This site on the target, a Cupin from Alphaproteobacteria, posed a problem of mixed chemistry. Its strands exposed aliphatic and aromatic side chains, while the surrounding loops carried charges, mostly acidic. A binder had to cover the oily surface and also accommodate its polar rim. All structures and outcomes described here came from computation, not measurement.

Target sequence: MNIGTSILFENEKIRIWDFKLAQGQSTELHRHLHDYLFVYVTPDNELSITVPNGRDYVQRSPDGYVGYFELPETEDPQMTHMATNIGKGVHRQILVEFLETKKAYAD

Starting 89-residue minibinder: MSKEEKKELKEKEKLAKELTKEVKKKYKNVTVNAPNIIYMGKLKMYLLVIKMSSDDKSSNKIFIFDLNTGELIVELKIDLDDDDDDDYN

The two are predicted to dock like this:
């Protein structure tokens, strides 16, 4: 499952993604299947998150913002979503998946 | 949080401060975000995540340390000047 733009590094424990989203662009719908963290590397980020089976929201965060999510035991509809860059510039973040945390419902 | 857990977090905070200081010594004229200590409950690990920026843009980097061992597990250079996507439309 592609949660980013390209893979920068992978071993048995982690997978690191580069994630780029031009102004006004949207991702495809994607589903998070591992615990993960992210680090924003652009300033003044605004992302509109569309969650078809959950609650839509807007994420506004500065350069260097770090988030971390542990996925629950049951499937979480909030973890299947798409993002649209509604900010004024490019959005870029680094995503790190913790591969040892793959959820049983993922397959 | 138990007393043992509070003591462990305090030890990780101390190590995180030391590691952040070492990163700042290695690079001139950099800004780091506040140290981000993450506890991964399923893996029983503490991580330190640092995002660093410099005025010359050669030091836009992410560092991730394992605070259980003190080991640097990720050092990733981010080159924002190669972002040709400034012309997105």
């Amino acid at each position: 499952m592609n949660i980013g733009t390209s893979i920068l590094f992978e071993n048995e424990k982690i997978r690191i993604w580069d994630f780029k989203l031009a102004q006004g662009q949207s991702t495809e719908l994607h589903r998070h299947l591992h615990d993960y963290l992210f680090v924003y590397v652009t300033p003044d980020n605004e992302l509109s998150i569309t969650v078809p089976n959950g609650r839509d929201y807007v994420q506004r965060s500065p350069d260097g913002y770090v988030g971390y999510f542990e996925l629950p035991e049951t499937e979480d509809p909030q973890m299947t979503h798409m993002a649209t860059n509604i900010g004024k510039g490019v959005h870029r973040q680094i995503l790190v998946e913790f591969l040892e945390t793959k959820k049983a419902y993922a397959d | 949080m138990s007393k043992e857990e509070k003591k462990e977090l305090k030890e990780k905070e101390k190590l995180a401060k030391e590691l952040t200081k070492e990163v700042k010594k290695k690079y001139k004229n950099v800004t780091v975000n506040a140290p981000n200590i993450i506890y991964m409950g399923k893996l029983k690990m503490y991580l330190l995540v640092i995002k660093m920026s410099s005025d010359d843009k050669s030091s836009n980097k992410i560092f991730i340390f394992d605070l259980n061992t003190g080991e640097l597990i990720v050092e990733l250079k981010i080159d924002l000047d190669d972002d040709d996507d400034d012309d997105y439309n």

Changes refer to the binder, and the first running best was the starting design.

## Design 1

K51G + I78M + Y88P was predicted to weaken binding. On binder strand 3, K51 had lain against target V39, V41 and G64 and paired with D63. Glycine did none of this, a loss that probably outweighed M78's wider reach to target L8, D18 and R92. Position 88 stayed out of contact.

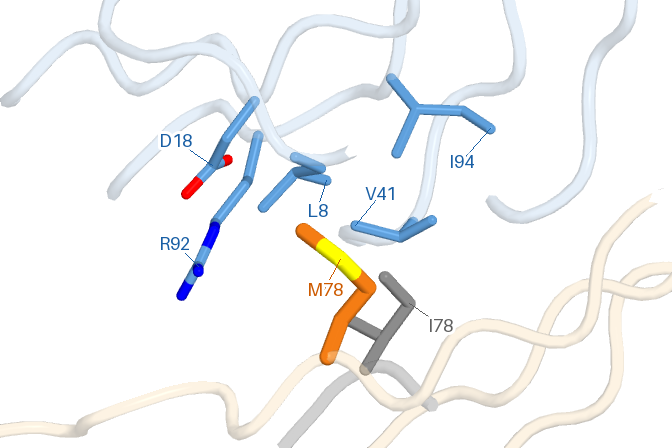
I78M near target L8, D18, V41, R92 and I94, with the old side chain gray, the new one orange and target residues blue. Throughout, dashed lines are the polar contacts of just the one model drawn; the description keeps to bonds found in a majority of the models.

## Design 2

N33F + D79G + D85V left the score about level, and the start remained the running best. Loop residue 33 traded a hydrogen bond to the target's G64 backbone for packing on D63 and G64. G79 made a backbone hydrogen bond to target R92 and V85 met target L8, without net benefit.

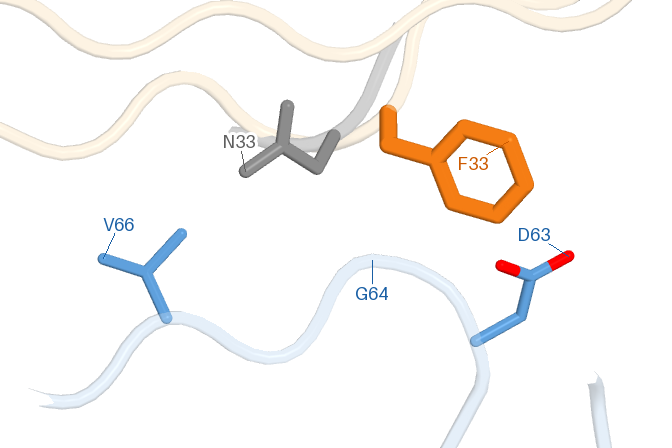
N33F beside target D63, G64 and V66.

## Design 3

N33F + G41K + K42R outperformed the start in silico and became the running best. F33 again covered target D63 and G64. In another binder loop, K41 kept glycine's backbone hydrogen bond to target E70 and added packing. R42 retained lysine's links to target D35 and L71, and gained a salt bridge to E73, a backbone hydrogen bond to E70 and contact with T101. Arginine's broad, positive tip plausibly suited this acidic rim, though no change was tested alone.

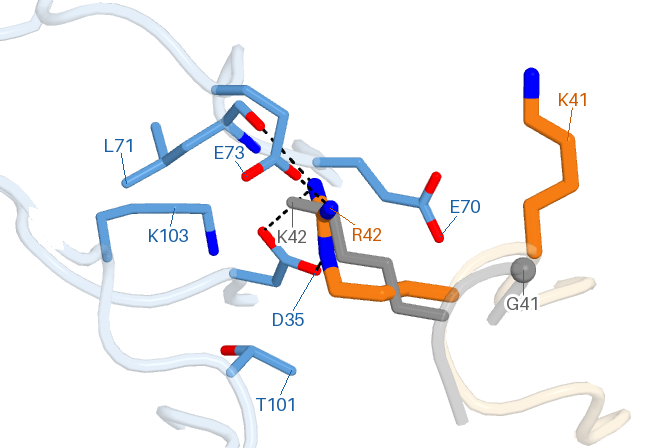
K42R and G41K near target D35, E70, L71, E73, T101 and K103.

## Design 4

F33K + M40I + S53N was inferior to the running best by the score. K33 only grazed the target patch that phenylalanine had covered. I40 still met target Y68 and F98, but binder residues 41 and 42 lost their backbone hydrogen bonds to target E70. N53's new hydrogen bond to target D63 apparently did not compensate.

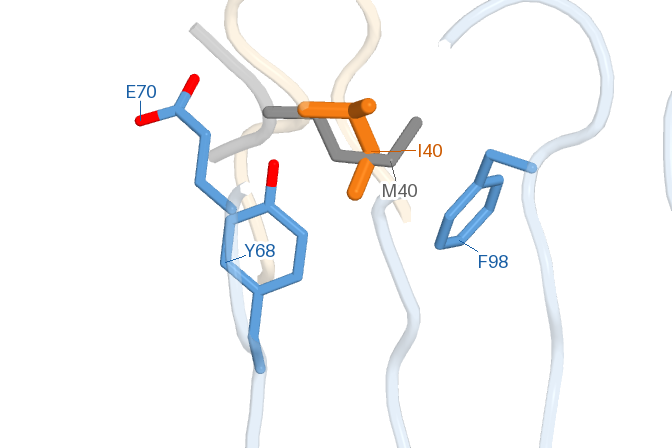
M40I beside target Y68, E70 and F98.

## Design 5

K41P + R42K + L43I + I78V was expected to hurt binding severely. Proline, which has no backbone NH, lost target E70, and K42 was left with only an unfavorable approach to target K103. I43 lost target T101, while V78 exchanged target I94 for V41. The whole binder shifted, making blame hard to assign.

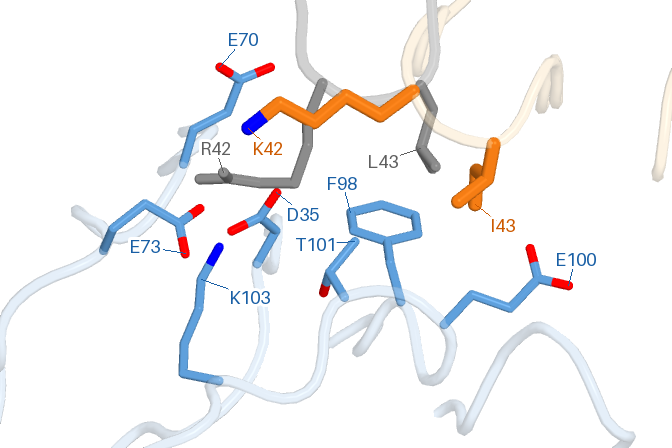
R42K and L43I near target D35, E70, E73, F98, E100, T101 and K103.

## Design 6

N36S + R42N + N60G performed about the same in silico and was not kept. S36 still touched target V66, while G60 gave up target V41. N42 lost arginine's salt bridges but hydrogen-bonded to target D35 and E70 and avoided the repulsion from K103. A neutral polar residue therefore seemed workable here.

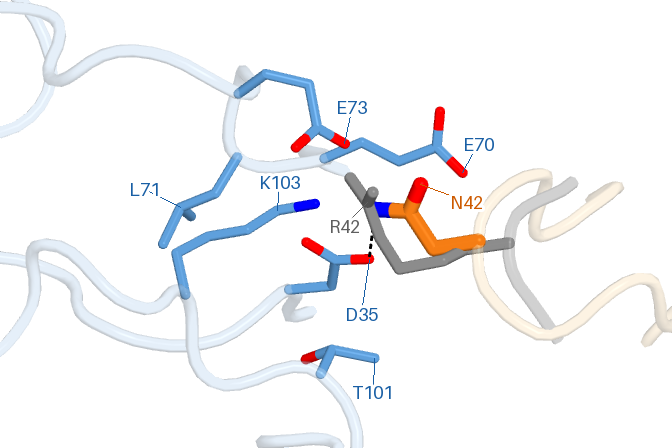
R42N among target D35, E70, L71, E73, T101 and K103.

## Design 7

K41P + L43T + Y46F underperformed the running best in silico. P41 touched target E70 but could not donate the backbone hydrogen bond. The smaller, polar T43 lost leucine's contacts with target F98 and T101. Position 46 made no lasting contact either way, so the loop changes were the likelier cause.

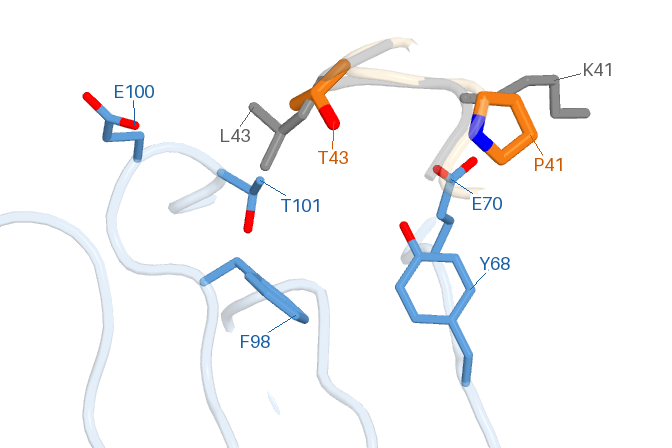
K41P and L43T near target Y68, E70, F98, E100 and T101.

## Design 8

With L43Y + V49T + I62L, predicted binding weakened. Y43 kept target F98 and hydrogen-bonded to D35 but left T101, while binder R42 lost its salt bridge to target E73. T49 moved from target V66 to V39, bringing a hydroxyl to a nonpolar surface, perhaps at a cost. L62 preserved isoleucine's contacts.

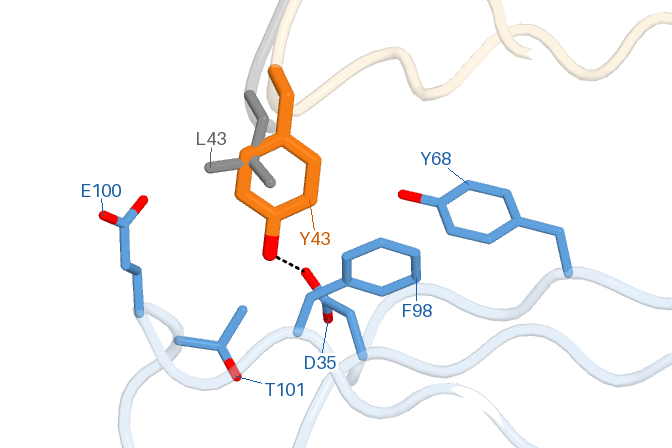
L43Y near target D35, Y68, F98, E100 and T101.

## Design 9

M40Q + R42E + I78A was inferior by the score. E42 paired with target K103 but now faced like charges at D35 and E73, probably a poor exchange. Q40 gained a hydrogen bond to target D35 while leaving Y68, and the short A78 touched target V41 instead of R92 and I94.

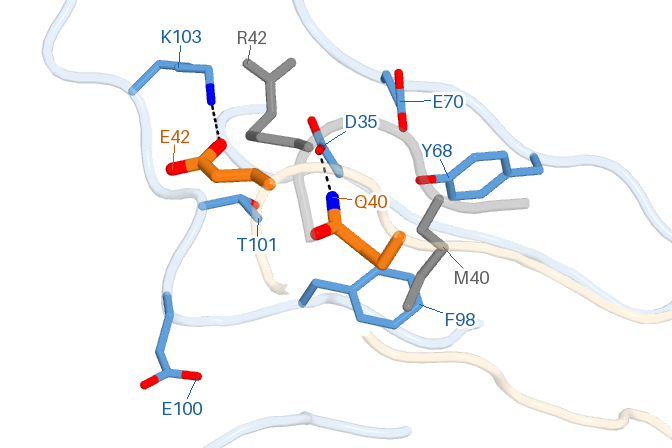
R42E and M40Q near target D35, Y68, E70, F98, E100, T101 and K103.

## Design 10

N36S + Y39E + V49Y was predicted to weaken binding greatly. Y49 reached target V39 as well as V66, but S36 barely met V66 and binder F33 lost its packing. Since N36S had been tolerated in design 6, suspicion fell on tyrosine's bulk within the interface, or on E39 bringing an acid near target E70.

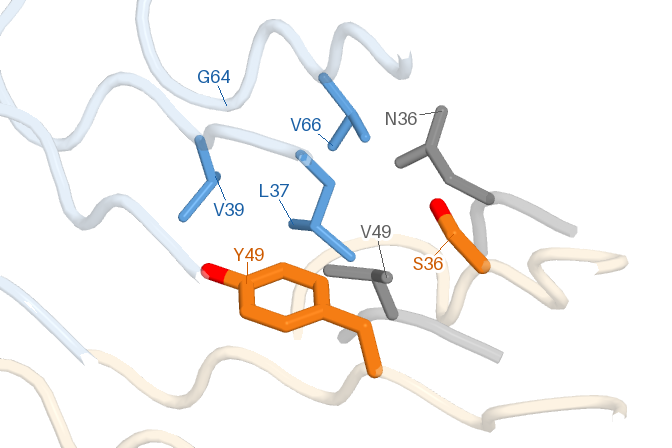
V49Y and N36S beside target L37, V39, G64 and V66.

## Design 11

I38A + K51N + D79E fell far below the running best in silico. On strand 2, A38 kept target Y68 but lost V66. N51 hydrogen-bonded to the target's Y40 backbone yet lost V41 and the D63 salt bridge. E79 preserved the backbone bond to target R92, so the shortened side chains were the likelier culprits.

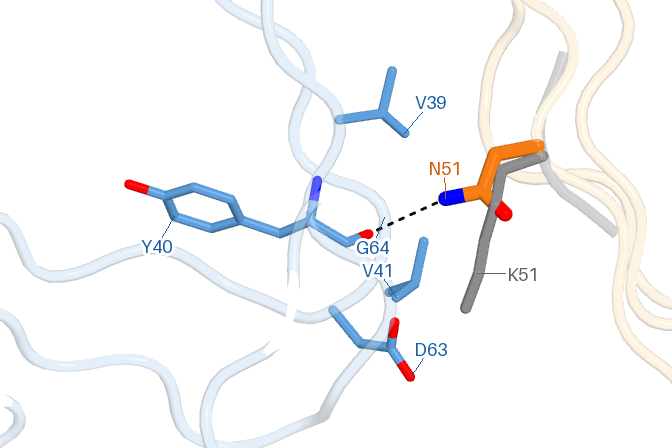
K51N near target V39, Y40, V41, D63 and G64.

## Design 12

F33Y + I62L + L76R was expected to hurt binding. On strand 5, L76 had covered target L8, I16 and I94. Arginine held only L8, suggesting that a charge suited this oily patch poorly. Y33 hydrogen-bonded to target D63 but left G64, and L62 kept target V39 and I94.

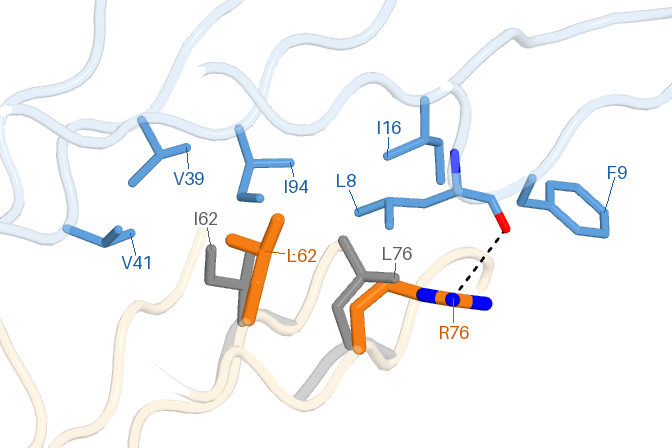
L76R and I62L near target L8, F9, I16, V39, V41 and I94.

## Design 13

F33A + I38A + I78V + D82E underperformed in silico. A33 lost the target altogether, A38 lost target V66, and V78 kept target I94 but not R92. Position 82 remained out of contact. Trimming these hydrophobic side chains together probably left too little surface buried.

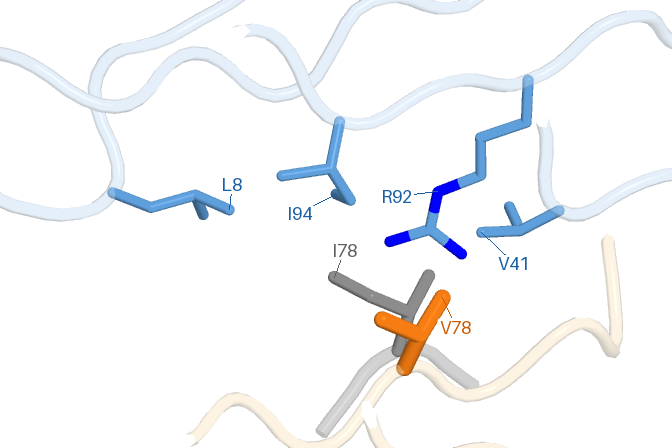
I78V near target L8, V41, R92 and I94.

## Design 14

L47M + I62M + L76R + D82N was markedly inferior by the score. M47 added target L37 to F98, M62 kept target V39 and I94, and N82 made no contact. R76, however, abandoned leucine's patch for target F9. This again implicated arginine, though the flexible methionines may have contributed.

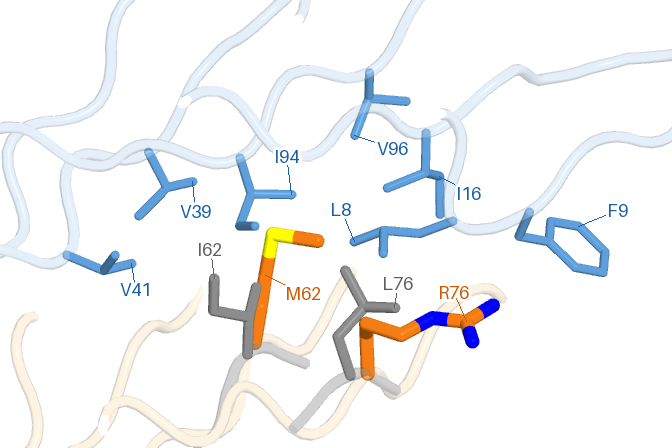
I62M and L76R near target L8, F9, I16, V39, V41, I94 and V96.

## Design 15

N36S + R42K + K51Y + N60G left predicted binding essentially unchanged and was not adopted. S36 and G60 behaved as in design 6, and K42 held target D35 and L71 but not E70 or E73. Y51 covered target V39, V41 and G64 without a salt bridge. Set beside the glycine and asparagine variants, this suggested that position 51 needed reach and packing more than charge.

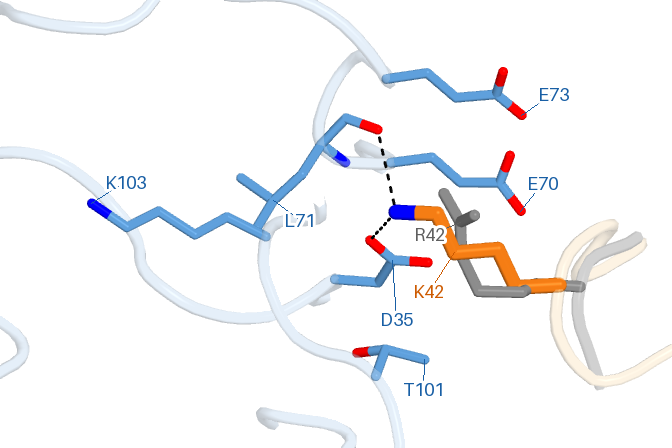
R42K among target D35, E70, L71, E73, T101 and K103.

## Design 16

F33E + K41G + R42K was predicted to weaken binding. E33 placed an acid next to target D63, a likely repulsion. G41 kept its backbone bond to target E70 but lost the packing. K42 retained salt bridges to target D35 and E73 while losing E70 and T101.

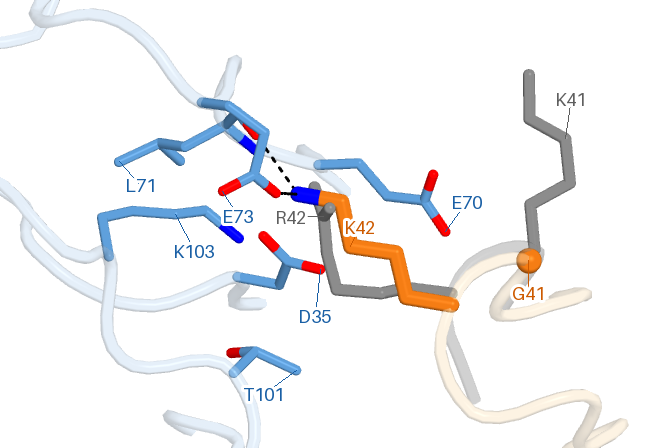
R42K and K41G near target D35, E70, L71, E73, T101 and K103.

## Design 17

Y39R + S53K + L76I + D87N was superior by the score and became the running best. S53 had only brushed target D63, whereas K53 formed a salt bridge with it and hydrogen-bonded to the target's V41 backbone. R39 lay loosely near target Y68 and E70, I76 held only target I16, and N87 made no contact. The extra positive charge near the acidic rim probably offset the lost packing, although no change was isolated.

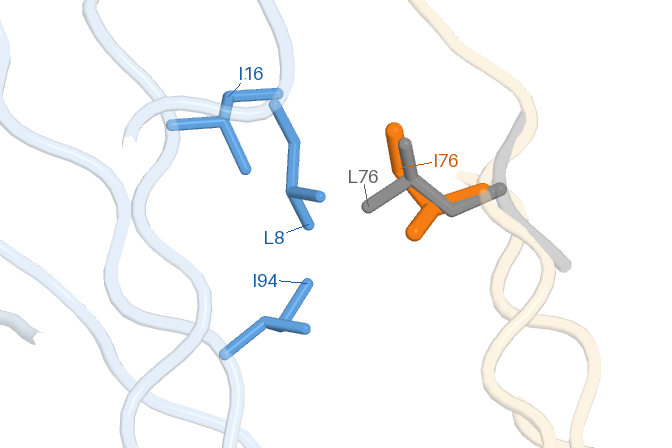
L76I beside target L8, I16 and I94.

## What the target wants

Design 17 was the best overall, carrying N33F + Y39R + G41K + K42R + S53K + L76I + D87N relative to the start.

Final sequence: MSKEEKKELKEKEKLAKELTKEVKKKYKNVTVFAPNIIRMKRLKMYLLVIKMKSDDKSSNKIFIFDLNTGELIVEIKIDLDDDDDDNYN

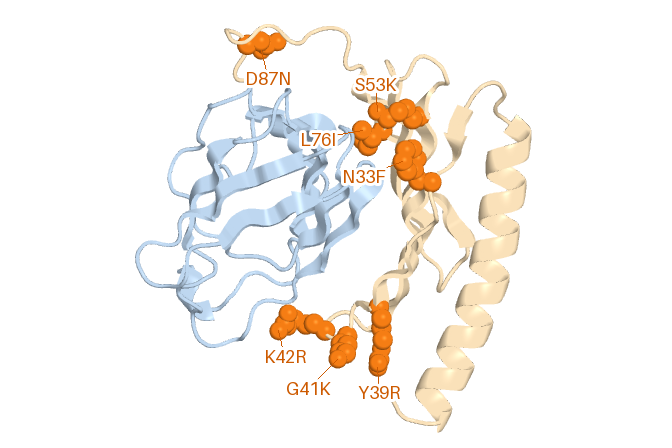
The final complex, with the target pale blue, the binder pale orange and side chains that differ from the start as orange spheres.

The predictions, all from combined changes, favored a hydrophobic center with a positive or polar rim. Binder I38, M40, L43 and L47 covered the target's Y68 and F98 region, while I62, V74, I76 and I78 covered target V39, I16 and I94. Phenylalanine at binder position 33 suited target D63 and G64.

At the rim, the favored binder had a backbone NH at 41 for target E70, and arginine at 42 for target D35 and E73, with lysine or asparagine tolerated in some combinations. Position 51 appeared to need a long or aromatic side chain over target V39 and V41, with lysine at 53 addressing target D63.

The predictions argued against acids at binder positions 33, 39 and 42, proline at 41, arginine at 76, threonine or tyrosine at 43 and 49, and small side chains at 38, 51 and 78.